A tryptophan sits in a helix near the start of this target, a bacterial DUF3870 domain-containing protein, and its broad aromatic ring shares the site with charged and aliphatic side chains. The binder is a nanobody, and each step below mutates the running best and compares the result with it. All structures and binding effects described here are computed, and none is a laboratory measurement.

The target sequence: MTKWRKVLNKQTIYITGEARTTIDNAITKMFGTFYIAFEIILSTDEIIDVDCNATLRLTRDFVNRLFLNHNIIKDEEMLKKEVTTRYFGSSSKAILTAYHDALQHYKKVKNDFKEKR

The starting nanobody: QVQLVESGGGLVQPGGSLRLSCAASGFSFSGAVVLAMGWFRQAPGQGLEAVAAISSFSSDTYYADSVKGRFTISRDNSKNTLYLQMNSLRAEDTAVYYCAADARDRRNGGRQNIYWGQGTLVTVSS

Predicted starting complex, target first:
């Protein structure tokens, strides 16, 4: 056990976001919900792990690499650009919607911690 | 592959100064996240001692009591390099100094592991 881990360990939290289809045809409503999860260092807003419920492992790994090692708040515009310029699958809108949903959840949680309620 | 390369060791007189450097590479290609970097040392006949560490994402630092006020850890993110400024050196500081990175590697089930450099010898002697 390293002594520096005892001093430098940071609290992390688990935040999820989801995207539901808004398309009005029955086929798209049958595909369920896209869901992305982030593990974030609360004190720095840094994303240290990412996963999603995509079927293909390659997709889950690619989504992980898009978001990993970024600030979930400060890098918002850059992350949106990365998704739109590098992810050319049918679920790119779902990724952006789910990220925005997760960001809103995280901001609420962070505000609650600062107010100490 | 992950690589940590130390430099700056050598022979110095008591009361002198020395600056160690550690160049890091290869961490991001496989989804690894470096959480902290720092220095360990091993004196002849002794175990490893944690010397100093710095968080990757904040200014939080750790120093061993034996080096507080004399050693300063810093990093230059643009060069991906870690530094240890060692002032007021004593004979007791003689050791092999190892750069280390504490990282989370997805290929390792997300477990934290410490990655090590090869070490650089610091000798404090008259």

Residues are numbered sequentially along each chain, with no antibody numbering scheme. Every mutation is in the binder.

## Step 1: Positions 55 and 112

What happens with S to A at position 55 in CDR2 and Q to H at position 112 in CDR3? Predicted affinity decreases. One mutation removes a hydroxyl and the other swaps an amide for a ring, but neither design has a reliable pose, so contacts cannot explain the drop. The start remains the running best.

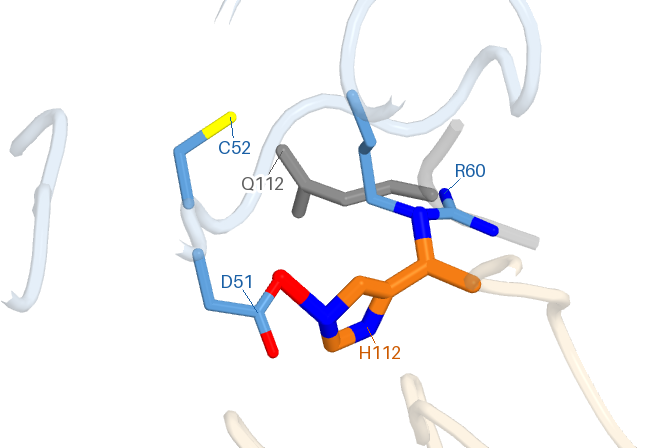
Q to H at position 112, with the old binder laid onto the new pose, the old side chain gray, the new one orange and target D51, C52 and R60 blue. In every panel, a dashed line is a polar contact in that particular model; some don't hold up in repeat predictions, and the text doesn't count them.

## Step 2: Positions 106 and 112

How does Q to H at position 112 fare beside another CDR3 mutation, R to L at position 106? Computed binding goes down, and both are discarded. Leucine replaces a positive charge with hydrocarbon, but its surroundings are unclear because the nanobody's placement is still uncertain.

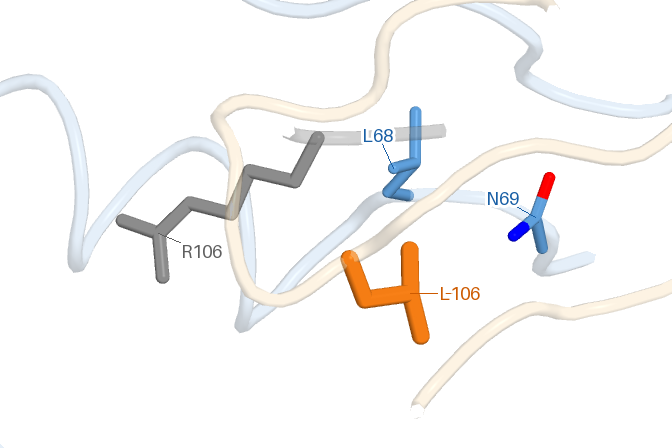
R to L at position 106 with target L68 and N69, the old binder laid onto the new pose.

## Step 3: Position 112

What about Q to Y at position 112 alone? The calculation disfavors it, so glutamine stays. With no dependable pose for either design, the cost of the aromatic ring cannot be traced to a contact.

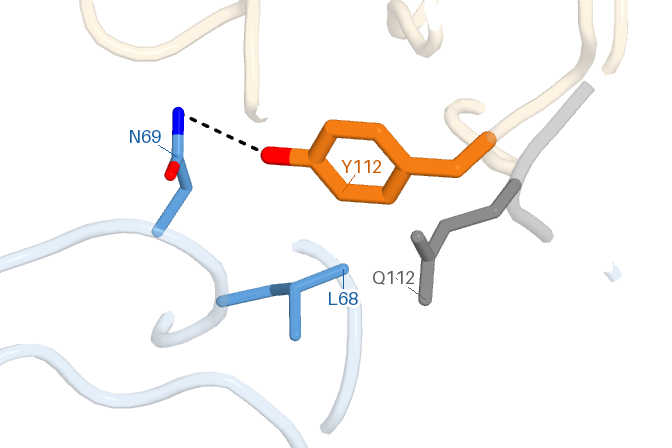
Q to Y at position 112 with target L68 and N69, the old binder overlaid on the new pose.

## Step 4: Positions 29 and 58

What follows from F to S at position 29 in CDR1 and S to D at position 58 in CDR2? Predicted affinity increases greatly, and this becomes the running best.

Where the start has no clear placement, this variant settles into a pose. Binder D58 forms a salt bridge with target K10, a loop residue, while binder S29 makes no consistent contact. The charge pair is a plausible reason for the gain, but removing the bulky phenylalanine could also reshape CDR1, so neither mutation can take sole credit.

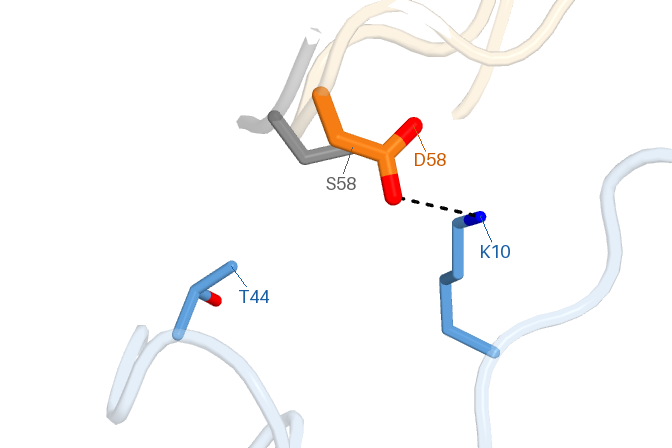
S to D at position 58, shown with target K10 and T44.

## Step 5: Position 113

Does N to D at position 113 in CDR3 make a difference? Computed binding is essentially unchanged, and asparagine stays. Both side chains only graze target R5. An acid can pair with arginine, but this one probably lies too far to the side to benefit.

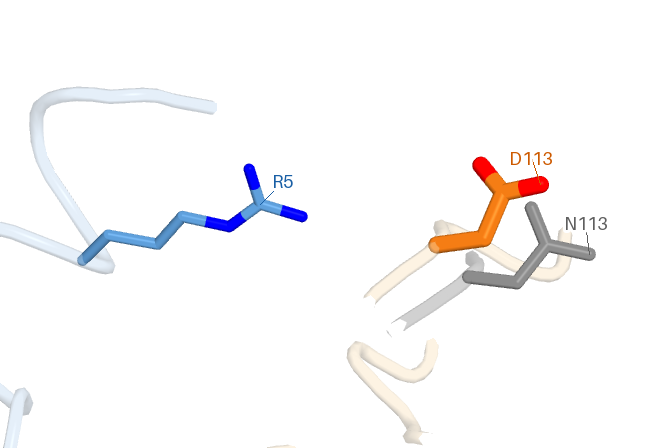
N to D at position 113, shown with target R5.

## Step 6: Positions 102 and 106

What if CDR3 takes D to L at position 102 and R to G at position 106? The modelled interaction gets much weaker, and the pair is dropped.

In the running best, binder D102 rests against target W4 and forms a salt bridge with target R5. Binder R106 pairs with target D51 and D61, hydrogen-bonds to the backbone of target V50 and lies against target N64. Neither replacement can form salt bridges, which may be why the variant has no reliable pose.

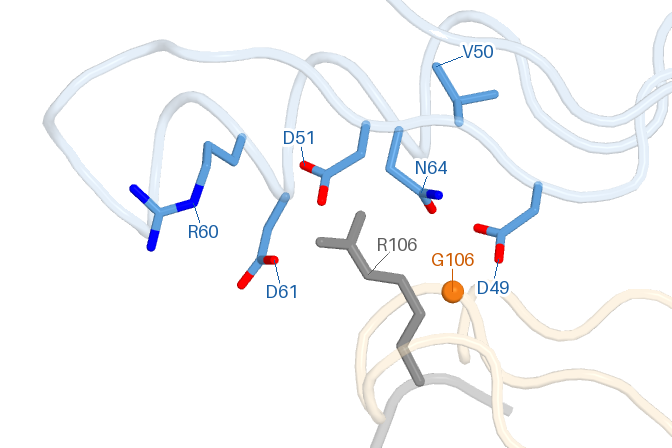
R to G at position 106 with target V50, D51, D61 and N64, the variant laid onto the earlier pose.

## Step 7: Positions 31 and 112

How do G to M at position 31 in CDR1 and Q to R at position 112 play out? Predicted affinity holds about level, so neither is kept.

Binder G31 brushes target L68, whereas M31 and its neighbor S30 lie against target R65. Binder R112 keeps glutamine's contact with target R5 but brings two positive charges together. Added packing and repulsion may cancel, or both may matter little.

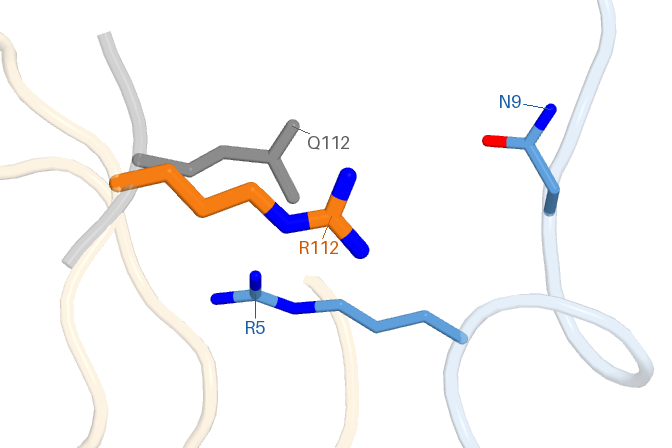
Q to R at position 112, shown with target R5 and N9.

## Step 8: Position 100

What does A to I at position 100 in CDR3 do? Computed binding goes up, and isoleucine joins the running best.

Binder A100 sits against target W4, yet the larger I100 only skims it. Elsewhere, binder I114 moves from target M1 to W4, binder F40 loses its contact with M1, and binder A53 loses its contact with W4. The gain seems to come from a rearrangement around the tryptophan more than from isoleucine's own packing.

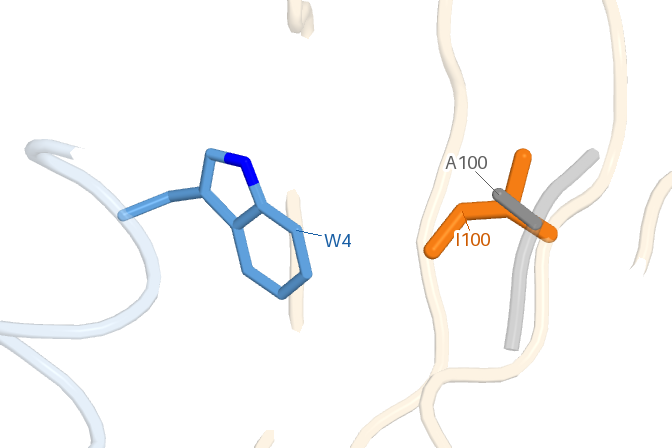
A to I at position 100, shown with target W4.

## Step 9: Positions 32 and 58

Where do A to L at position 32 in CDR1 and D to S at position 58 lead? Predicted affinity decreases sharply, and the running best stands.

Serine cannot replace the salt bridge from binder D58 to target K10. Binder A32 makes a backbone hydrogen bond to target N69, a close approach that leucine might crowd. Either change could explain why the pose becomes uncertain.

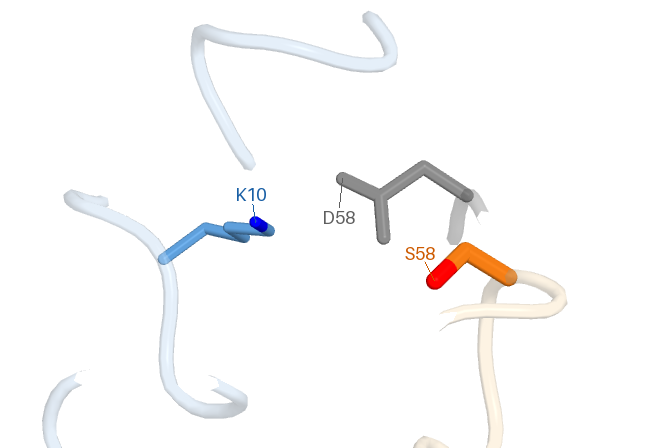
D to S at position 58, shown with target K10.

## Step 10: Positions 32 and 102

What comes of A to D at position 32 with D to R at position 102? The calculation strongly disfavors the pair, which is set aside.

No dependable pose remains. In the earlier one, binder R102 would face target R5, turning a salt bridge into likely repulsion. Binder D32 would also put a charge beside the backbone hydrogen bond to target N69, so the blame may be shared.

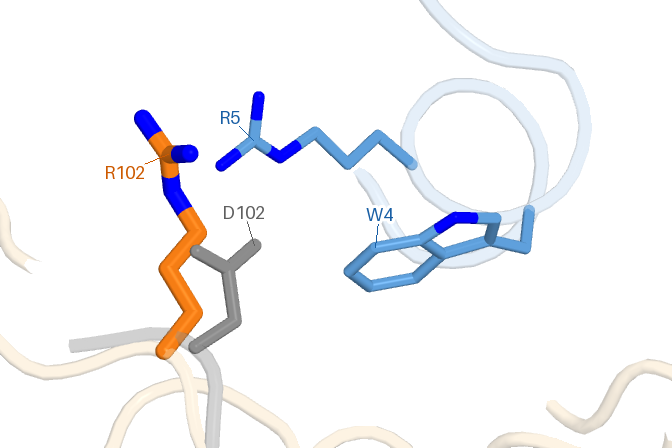
D to R at position 102 with target W4 and R5, the variant overlaid on the earlier pose.

## Step 11: Positions 61 and 104

How about T to V at position 61 in CDR2 and R to N at position 104 in CDR3? Computed binding goes down steeply, and neither is carried forward.

Binder T61 only lightly touches target V7 and L8, while binder R104 forms a salt bridge with E39 on a target strand. Losing that bridge looks the likelier cause, though the variant cannot be placed reliably and the mutations come together.

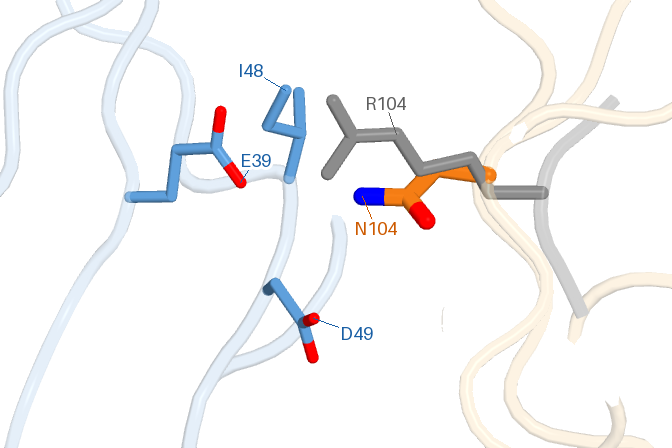
R to N at position 104, shown with target E39, I48 and D49.

## Step 12: Positions 33 and 102

What is the effect of V to I at position 33 in CDR1 plus D to L at position 102? The modelled interaction gets far weaker, leaving the running best unchanged.

Binder V33 nestles against target I48 and L68, where an extra carbon may not fit. Leucine at 102 again gives up the salt bridge to target R5, and again no clear pose emerges. That repetition casts suspicion on leucine without clearing isoleucine.

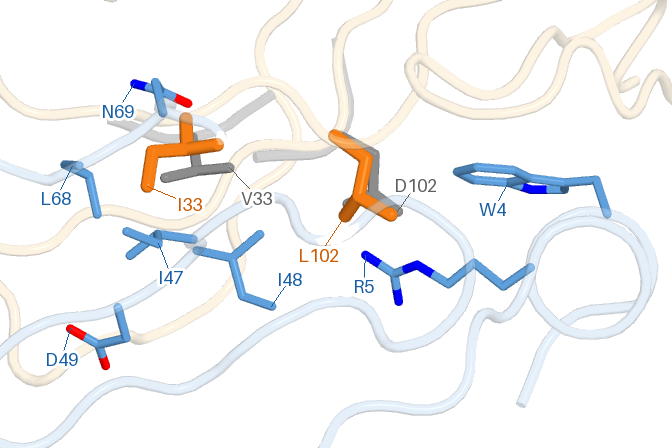
V to I at position 33 and D to L at position 102 with target W4, R5, I48 and L68, the variant laid onto the earlier pose.

## Step 13: Positions 57 and 112

What happens with F to T at position 57 in CDR2 and Q to D at position 112? Predicted affinity decreases by a wide margin, so both are dropped.

Binder F57 covers target I41, E46 and I48, a patch of strand that threonine is probably too small to span. Binder Q112 only grazes target R5 in the running best. Aspartate might attract that arginine, but the variant has no trustworthy pose in which to check.

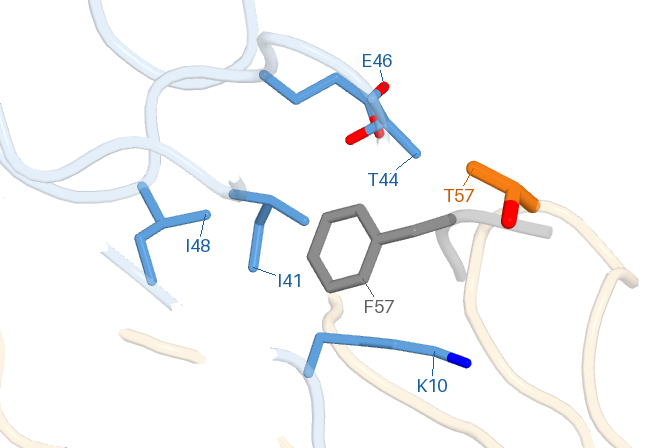
F to T at position 57 with target I41, E46 and I48, the variant overlaid on the earlier pose.

## Step 14: Position 104

How does R to Q at position 104 do by itself? Computed binding goes down sharply, and arginine stays.

Glutamine is polar but shorter and neutral, so it cannot keep the salt bridge to target E39, and the pose becomes uncertain. Here the loss belongs to a single mutation. Together with the asparagine in step 11, it suggests that this position needs positive charge, reach or both.

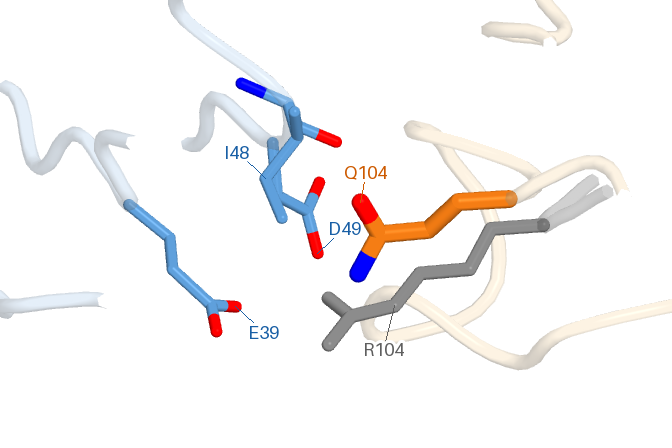
R to Q at position 104 with target E39, I48 and D49, the variant laid onto the earlier pose.

## Step 15: Positions 55 and 102

What do S to F at position 55 and D to E at position 102 bring? They are heavily disfavored by the calculation and are not kept.

Binder S55 brushes target L8 and K10, and there may be no room for a ring. Glutamate preserves the charge of binder D102, but its extra length could spoil the fit against target W4 and R5. Without a reliable new pose, both explanations stay open.

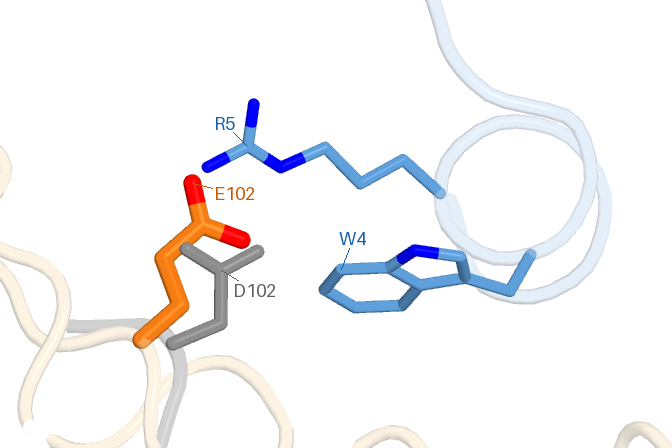
D to E at position 102 with target W4 and R5, the variant overlaid on the earlier pose.

## Step 16: Positions 31 and 100

What results from G to A at position 31 and I to G at position 100? The modelled interaction gets stronger, and both are kept.

The contacts do little to explain it. Binder A31 grazes target L68 just as glycine does, and binder G100 loses isoleucine's light touch on target W4. Changes in loop shape or flexibility are possible. Since both isoleucine and glycine at 100 appear in favored variants, no simple size rule fits.

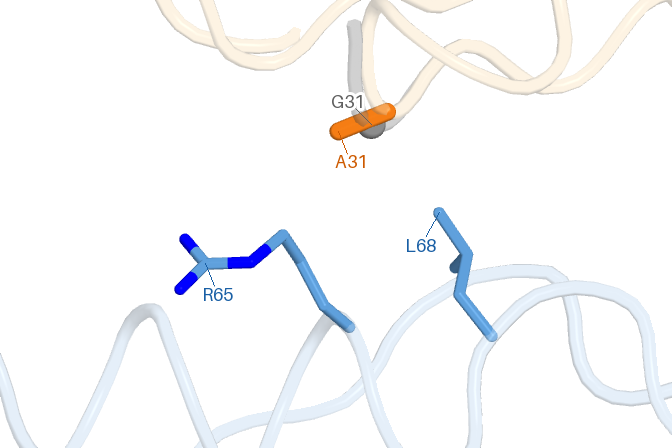
G to A at position 31, shown with target R65 and L68.

## The overall best

The design from step 16 ranks highest, with predicted affinity far above the start. Relative to the start, it carries F to S at position 29, G to A at position 31, S to D at position 58 and A to G at position 100. Its interface is modelled with moderate confidence.

Its sequence: QVQLVESGGGLVQPGGSLRLSCAASGFSSSAAVVLAMGWFRQAPGQGLEAVAAISSFDSDTYYADSVKGRFTISRDNSKNTLYLQMNSLRAEDTAVYYCGADARDRRNGGRQNIYWGQGTLVTVSS

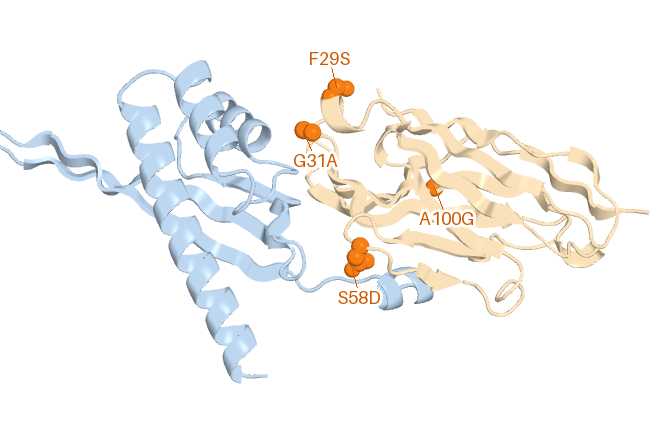
The whole final complex, with the target pale blue, the binder pale orange and side chains that differ from the start as orange spheres.

## What this target wants

The predictions favor a binder that meets the target's charges with opposite ones. Binder R104 against target E39 has the clearest support. Binder D102 pairs with target R5, binder R106 with target D61, and binder D58 and D60 with target K10, though none of these is tested alone.

The favored design also covers the nonpolar surfaces. Binder F40 and A50 in the framework join Y62 and I114 in the loops around target W4. The aromatic binder F57 spans target I41 and I48, and the compact binder V33 meets target I48 and L68. Small residues sit at binder positions 31, 32 and 55, with A32 making a backbone hydrogen bond to target N69.

The calculations argue most directly against replacing binder R104 with a neutral amide. On the evidence of paired mutations, they also discourage removing the charge at 58 or 106, shrinking F57, enlarging 32, 33 or 55, and replacing D102, even with glutamate.